Tuning a minibinder against an AraC/XylS-type helix-turn-helix domain

A surface that mixes small alanines and larger hydrophobic side chains with histidines, arginines and other polar groups poses an awkward problem: a binder has to cover the greasy parts without leaving polar groups buried and unpaired. This largely helical site belonged to an HTH araC/xylS-type domain-containing protein from Gammaproteobacteria. All structures and binding effects here were computed from modelled interfaces, and none was measured.

Target sequence: MQPRPIAETSSPFPSPTQGLDWGNDHHHARIANVLRHMQAHFAEPLDINALADIASMSQSSLHQHFNAVTNASPLQYIKAIRLHRAQHLLSDSQLSVSEAAWEAGYQSLSQFSREYKRLFGDVPSRAVGSVVG

Starting binder, 88 residues: MKFYENMSSFERANFLLAAIKEIKRRFERSGESSSNSAMAVEIAKQLSKLADNLERLIEEGNSDSEKFENILELLTVLFENKIWMLQP

Co-folded model of the target and the binder:
Amino acid sequence: MQPRPIAETSSPFPSPTQGLDWGNDHHHARIANVLRHMQAHFAEPLDINALADIASMSQSSLHQHFNAVTNASPLQYIKAIRLHRAQHLLSDSQLSVSEAAWEAGYQSLSQFSREYKRLFGDVPSRAVGSVVG
Amino acid sequence: MKFYENMSSFERANFLLAAIKEIKRRFERSGESSSNSAMAVEIAKQLSKLADNLERLIEEGNSDSEKFENILELLTVLFENKIWMLQP
């Protein structure tokens, strides 16, 4: 038996194949690029055409494969990123409710409060403690 | 957090697999969490599904490094977005 290179050997045994992909292998990398772009630009207005271009997909194909990966639309997903970011900002007690909403890309405090409560079950001011109205 | 920034792909995969096992355990025990968003639950399920696929590729010694990397990158992005943490 000859010695072999020690690089990258993680398992001596093949595993049974079961649902390795949620669809086409080619789409995993494209959707990851879309998600990465959305994470870097979550505070900017959502531009479906730009996301489709990043994915090299039609808008219809983008929605289909994005949903297959995330179980959400791009709009639903970016709202979750924004609200999660805002919750972090509020927990630091460094920003007011309005400042956290603005930093997360919201231009309407009432919309922010409504969506925040829908997602987290409580109003944003509770995350800051009791010091911010 | 970028503490895994200097990890190899294999090391990062094992870190994420361990983290996702804990996420799954937390969701399984947290039936009391009435404010979990539907999206947080679905993202956690997708994290689990990707982790299972990645673990299977590791066990197979899969020489298709592009497939492994693509799944790993998608898993990384979904984990880093922290949407799965949206619960009380």
């Amino acid at each position: 038996m000859q010695p072999r290179p020690i690089a990258e050997t993680s398992s001596p045994f093949p595993s049974p194949t079961q649902g390795l992909d949620w669809g086409n292998d080619h789409h995993h990398a494209r959707i990851a690029n879309v998600l990465r772009h959305m994470q870097a630009h979550f505070a900017e207005p959502l531009d479906i055409n730009a996301l489709a271009d990043i994915a090299s997909m039609s808008q219809s194909s983008l929605h289909q494969h994005f949903n297959a990966v995330t179980n959400a639309s791009p709009l639903q997903y970016i709202k979750a990123i924004r609200l999660h970011r805002a919750q972090h900002l509020l927990s630091d007690s460094q920003l007011s409710v309005s400042e956290a909403a603005w930093e997360a890309g919201y231009q309407s405090l009432s919309q922010f409060s409504r969506e925040y409560k829908r997602l987290f079950g409580d109003v944003p001011s509770r995350a800051v403690g009791s010091v911010v109205g | 957090m970028k503490f895994y920034e200097n990890m190899s792909s294999f090391e990062r995969a094992n870190f994420l697999l361990a983290a996702i096992k804990e996420i799954k355990r937390r969701f399984e025990r947290s039936g009391e969490s009435s404010s979990n968003s539907a999206m947080a639950v679905e993202i956690a399920k997708q994290l689990s599904k990707l982790a299972d696929n990645l673990e299977r590729l590791i066990e197979e010694g899969n020489s298709d490094s592009e497939k492994f990397e693509n799944i790993l990158e998608l898993l990384t992005v979904l984990f880093e977005n922290k949407i799965w943490m949206l619960q009380p």

The binder met the target mainly through its second and third helices. Each step was compared with the working design, meaning the best one up to that point.

The first step, S34P, was predicted to be tolerated. Neither serine nor proline at this binder loop position held a steady contact with the target. The pose shifted, with binder Val77 gaining target Ala32 while binder Glu42 and Leu86 lost target Asn71 and Phe120, respectively. The starting binder remained the working design.

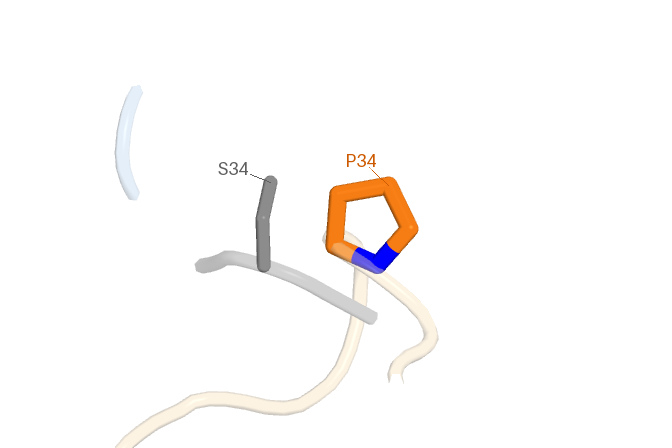
S34P, with no target residue near enough to draw; close-ups show the old side chain in gray, the new one in orange and target residues in blue. Throughout, dashed lines are the polar contacts of just the one model drawn; the text counts only contacts that most of the models share.

E59R/V77P/N81W was predicted to be severely damaging and was dropped. Binder Val77 had rested against target Leu35 and Arg36, Asn81 had hydrogen-bonded to target Tyr77, and Glu59 had no lasting partner. The variant could not be placed reliably. Proline inside the third helix was a natural suspect, but the three changes could not be judged separately.

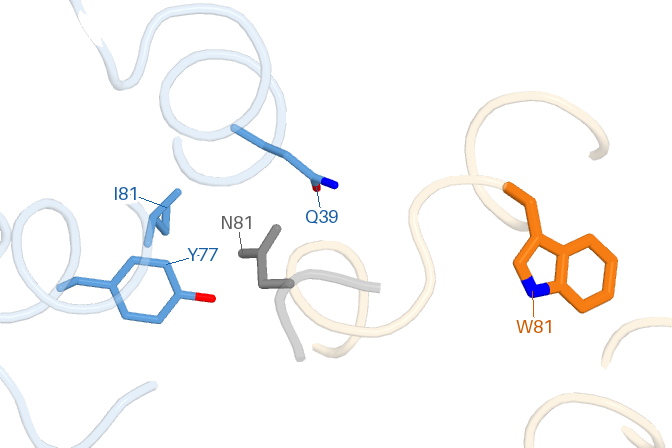
N81W laid onto the earlier pose, with target Gln39, Tyr77 and Ile81.

E59F was predicted to impair binding and was not kept. Glu59, in the binder's second helix, had made no steady target contact, so no lost interaction explained why the phenylalanine variant's pose was uncertain.

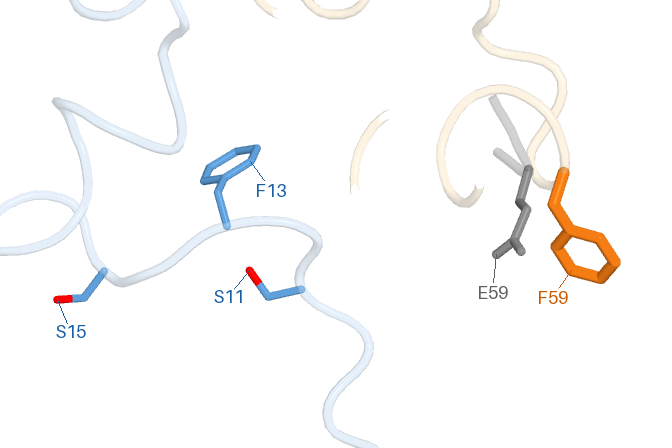
E59F with target Ser11, Phe13 and Ser15.

With N70L, the binder was predicted to bind more weakly. Asn70, in its third helix, had lain against target Ala29, and the leucine variant had no dependable pose. A polar amide may have suited this spot beside target Asp25 and His28 better than a hydrocarbon, and asparagine stayed.

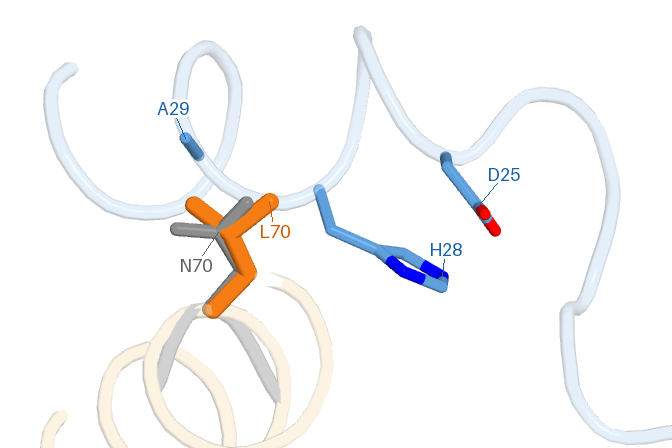
N70L laid onto the earlier pose, with target Asp25, His28 and Ala29.

E80H was predicted to be damaging and was set aside. Glu80, also in the binder's third helix, had only grazed target Gln39. That slim contact did little to explain why histidine left the binding mode unresolved.

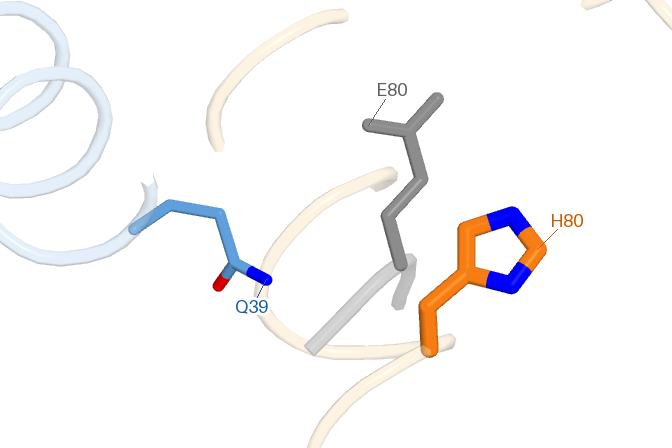
E80H with target Gln39.

Q46M was predicted to impair binding greatly and was discarded. Gln46, in the binder's second helix, had leaned on target Trp22 and Val69, whereas the methionine variant found no convincing placement. The side chains are similar in length, so the loss of the polar tip may have mattered.

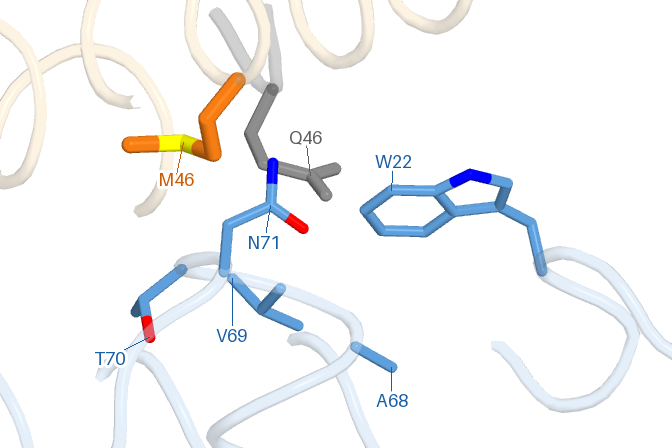
Q46M with target Trp22, Ala68, Val69, Thr70 and Asn71.

The L74A variant was predicted to bind far more weakly. From the binder's third helix, Leu74 had reached target His28, Ala32 and Val69, bridging separate helices. Alanine gave no trustworthy pose, probably because a methyl group could not fill that hydrophobic space. Leucine was retained.

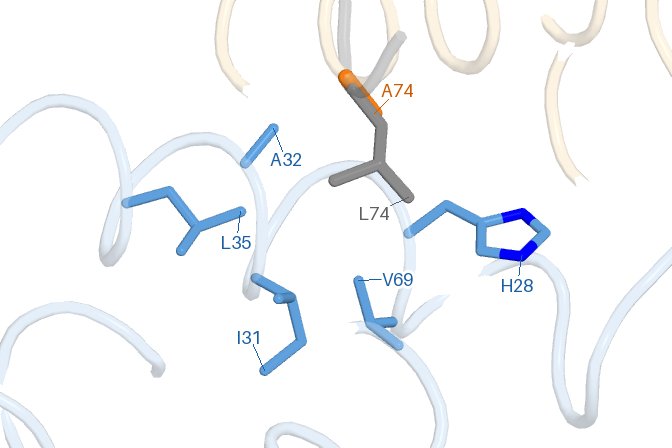
L74A laid onto the earlier pose, with target His28, Ile31, Ala32, Leu35 and Val69.

F3P was predicted to be advantageous and entered the working design. Neither residue, in the loop at the binder's N-terminus, touched the target consistently. Binder Val77 picked up target Ala32, but it had also done so with S34P without a net benefit, so the contacts left the gain largely unexplained.

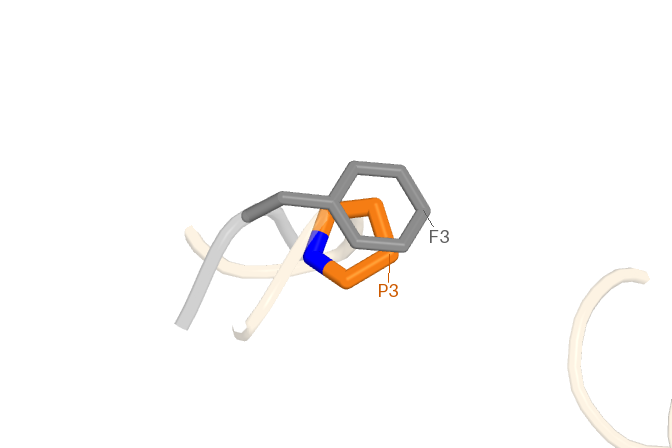
F3P, with no target residue near enough to draw.

L50T was predicted to be highly damaging and was rejected. Binder Leu50 had touched target Trp22 at the start, but had no steady contact in the working design, and neither did threonine. The pose nevertheless moved. Threonine is smaller and less favorable in helices, so it may have unsettled the binder's second helix.

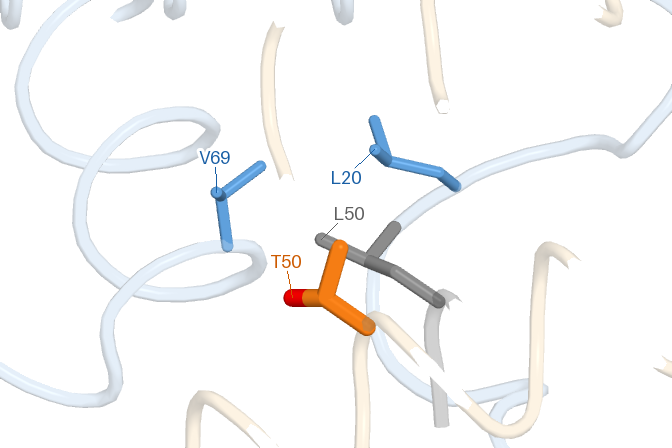
L50T with target Leu20 and Val69.

For I43R, the prediction was much weaker binding, and isoleucine stayed. Ile43, in the binder's second helix, had nestled against target Thr70. Arginine hydrogen-bonded to that residue's backbone instead, but the pose shifted and binder Met39 lost target Gln76 and Ala80. The new bond apparently could not pay for fitting a long, charged group into a snug spot.

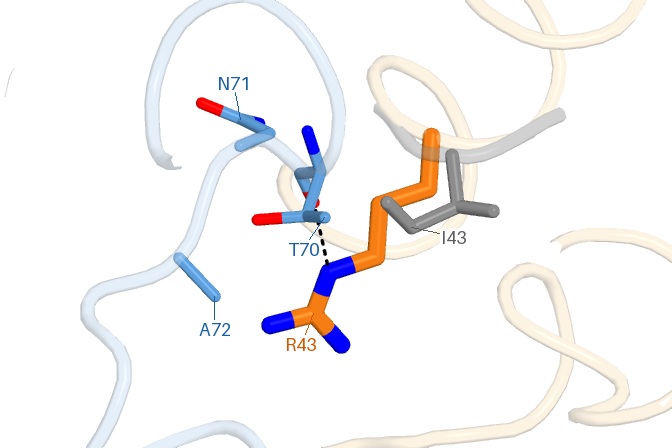
I43R, with the old binder laid onto the new pose, beside target Thr70, Asn71 and Ala72.

I83E was predicted to be tolerated, leaving the working design as it was. Ile83, late in the binder's third helix, had covered target Tyr77, Ala80 and Ile81. Glutamate kept none of these contacts and the pose shifted, which suggested that this particular packing was dispensable.

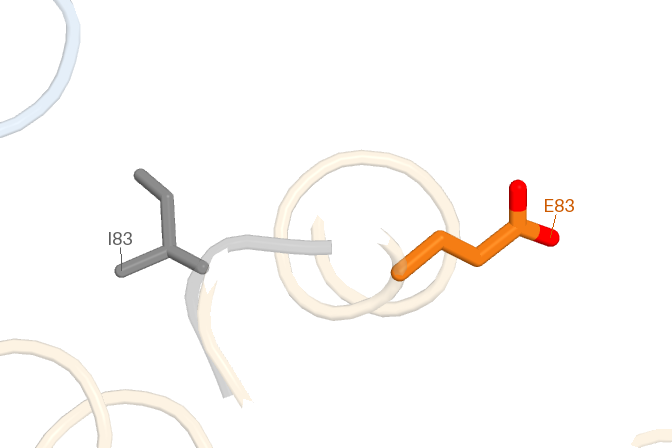
I83E, with the old binder laid onto the new pose and no target residue near enough to draw.

S34P/M39I/K82Q was predicted to improve binding, and all three changes were carried forward. In the binder's second helix, Ile39 kept methionine's contacts with target Ala72 and Ala80 but gave up Gln76. Gln82 let go of target His84, and Pro34 stayed clear of the target. Binder Ile83 lost target Tyr77, while binder Trp84 gained target Arg85 and binder Met85 gained target Ala80 and Ile81. This repacking may have helped, but no single change could take the credit.

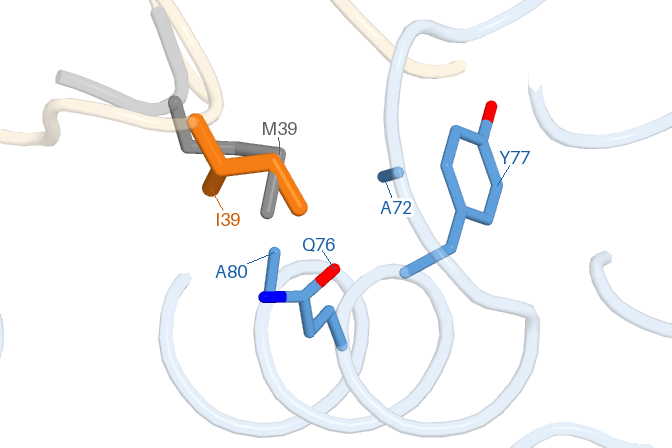
M39I with target Ala72, Gln76, Tyr77 and Ala80.

L74S was predicted to impair binding severely and was dropped. With serine in place of the binder leucine that spanned target His28, Ala32 and Val69, the complex had no reliable arrangement. As with alanine, the likely cause was lost hydrophobic bulk.

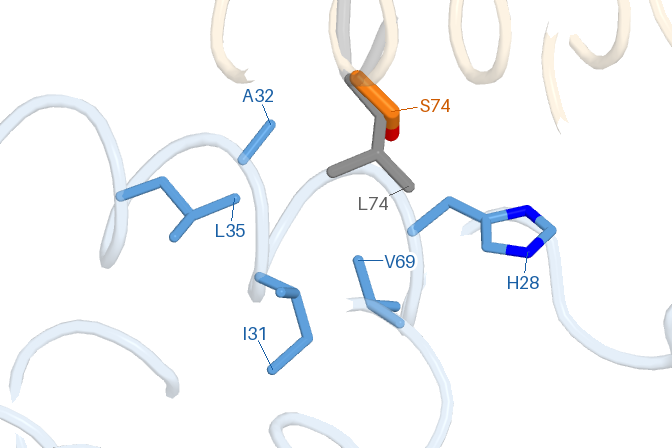
L74S laid onto the earlier pose, with target His28, Ile31, Ala32, Leu35 and Val69.

The I39V variant was predicted to bind more weakly and was not adopted. Binder Ile39 had touched both target Ala72 and Ala80, while valine, one carbon shorter, reached only Ala80. Methionine had also touched both, so reach seemed to matter here.

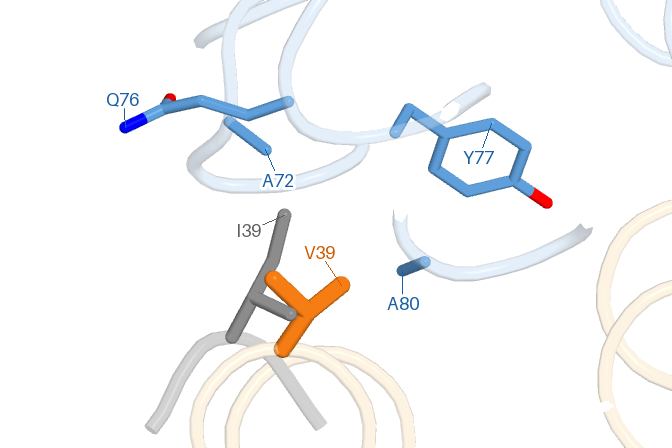
I39V with target Ala72, Gln76, Tyr77 and Ala80.

N81H was predicted to tighten binding and joined the working design. Asn81, in the binder's third helix, had contacted target Gln39 and Tyr77, hydrogen-bonding to the latter. Histidine preserved these interactions, added packing against target Leu35, and formed hydrogen bonds to Gln39 and the Leu35 backbone. Its compact ring, with nitrogens that can donate or accept, seemed well matched to this partly polar patch.

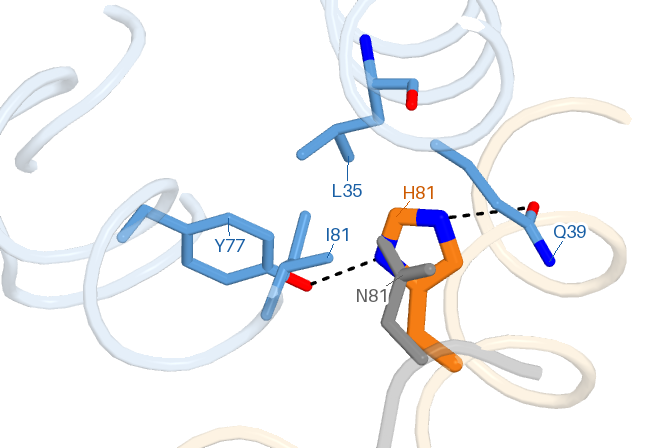
N81H with target Leu35, Gln39, Tyr77 and Ile81.

E66F was predicted to be damaging, so glutamate remained. Glu66, early in the binder's third helix, had only brushed target Asp25 and His26, and phenylalanine found no steady partner. Leaving an aromatic ring unpaired at a polar rim may have been the cost.

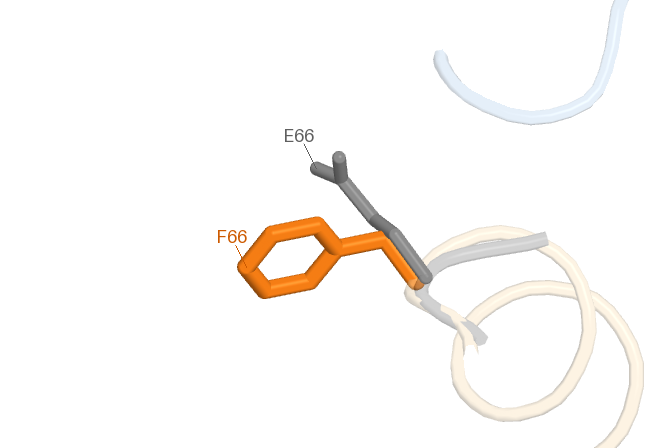
E66F, with the old binder laid onto the new pose and no target residue near enough to draw.

With Q46Y, the binder was predicted to bind more tightly, and the change was kept. Binder Tyr46 maintained glutamine's contact with target Val69 and added a hydrogen bond to target His28. At the binder's tail, Leu86 gained a backbone hydrogen bond to target His88, and Pro88 settled against target Gln87 and His88. Taken with Q46M, this suggested that the position favored a side chain able both to pack and to offer a polar tip.

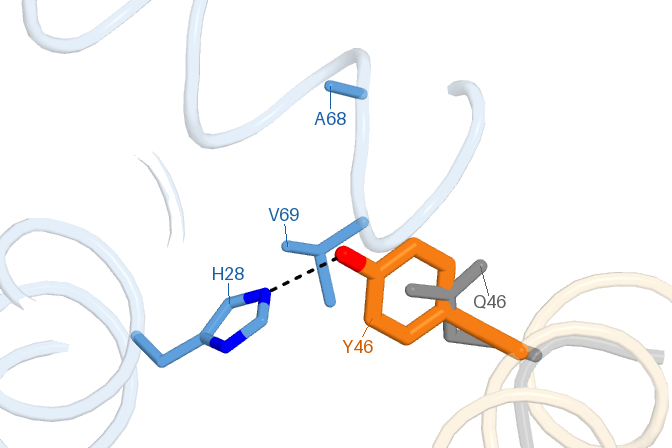
Q46Y with target His28, Ala68 and Val69.

The best design overall carried F3P/S34P/M39I/Q46Y/N81H/K82Q. It was predicted to bind far more tightly than the starting binder, and its interface was modelled with confidence.

Final binder: MKPYENMSSFERANFLLAAIKEIKRRFERSGESPSNSAIAVEIAKYLSKLADNLERLIEEGNSDSEKFENILELLTVLFEHQIWMLQP

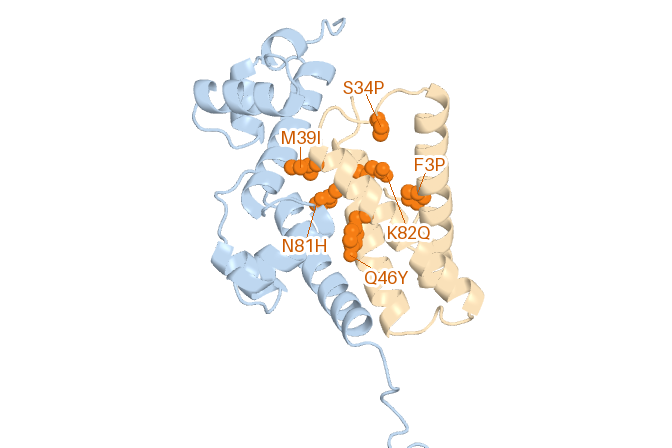
The whole final complex, with the target in pale blue, the binder in pale orange and the side chains that differ from the start as orange spheres.

For this target, the predictions favored a hydrophobic center with well-placed polar groups around it. Binder position 74 needed leucine's bulk against target His28, Ile31, Ala32 and Val69, with Val77 and Leu78 alongside covering target Leu35. Position 43 favored isoleucine against target Thr70, and position 39 a hydrophobic side chain long enough to span target Ala72 and Ala80. Residues that both packed and hydrogen-bonded did best at 81, where histidine met target Leu35, Gln39 and Tyr77, and at 46, where tyrosine met target Val69 and His28. The modelled salt bridge from binder Glu73 to target Arg36 and the contacts of binder residues 84 to 88 extended the interface, though they were not tested directly.

The predictions argued against shrinking binder Leu74 or Ile39, placing arginine at 43, methionine at 46 or histidine at 80, and trading the polar residues at 59, 66 and 70 for greasy ones. Proline within the third helix remained suspect, and binder Leu50 was best left alone even without a steady target contact.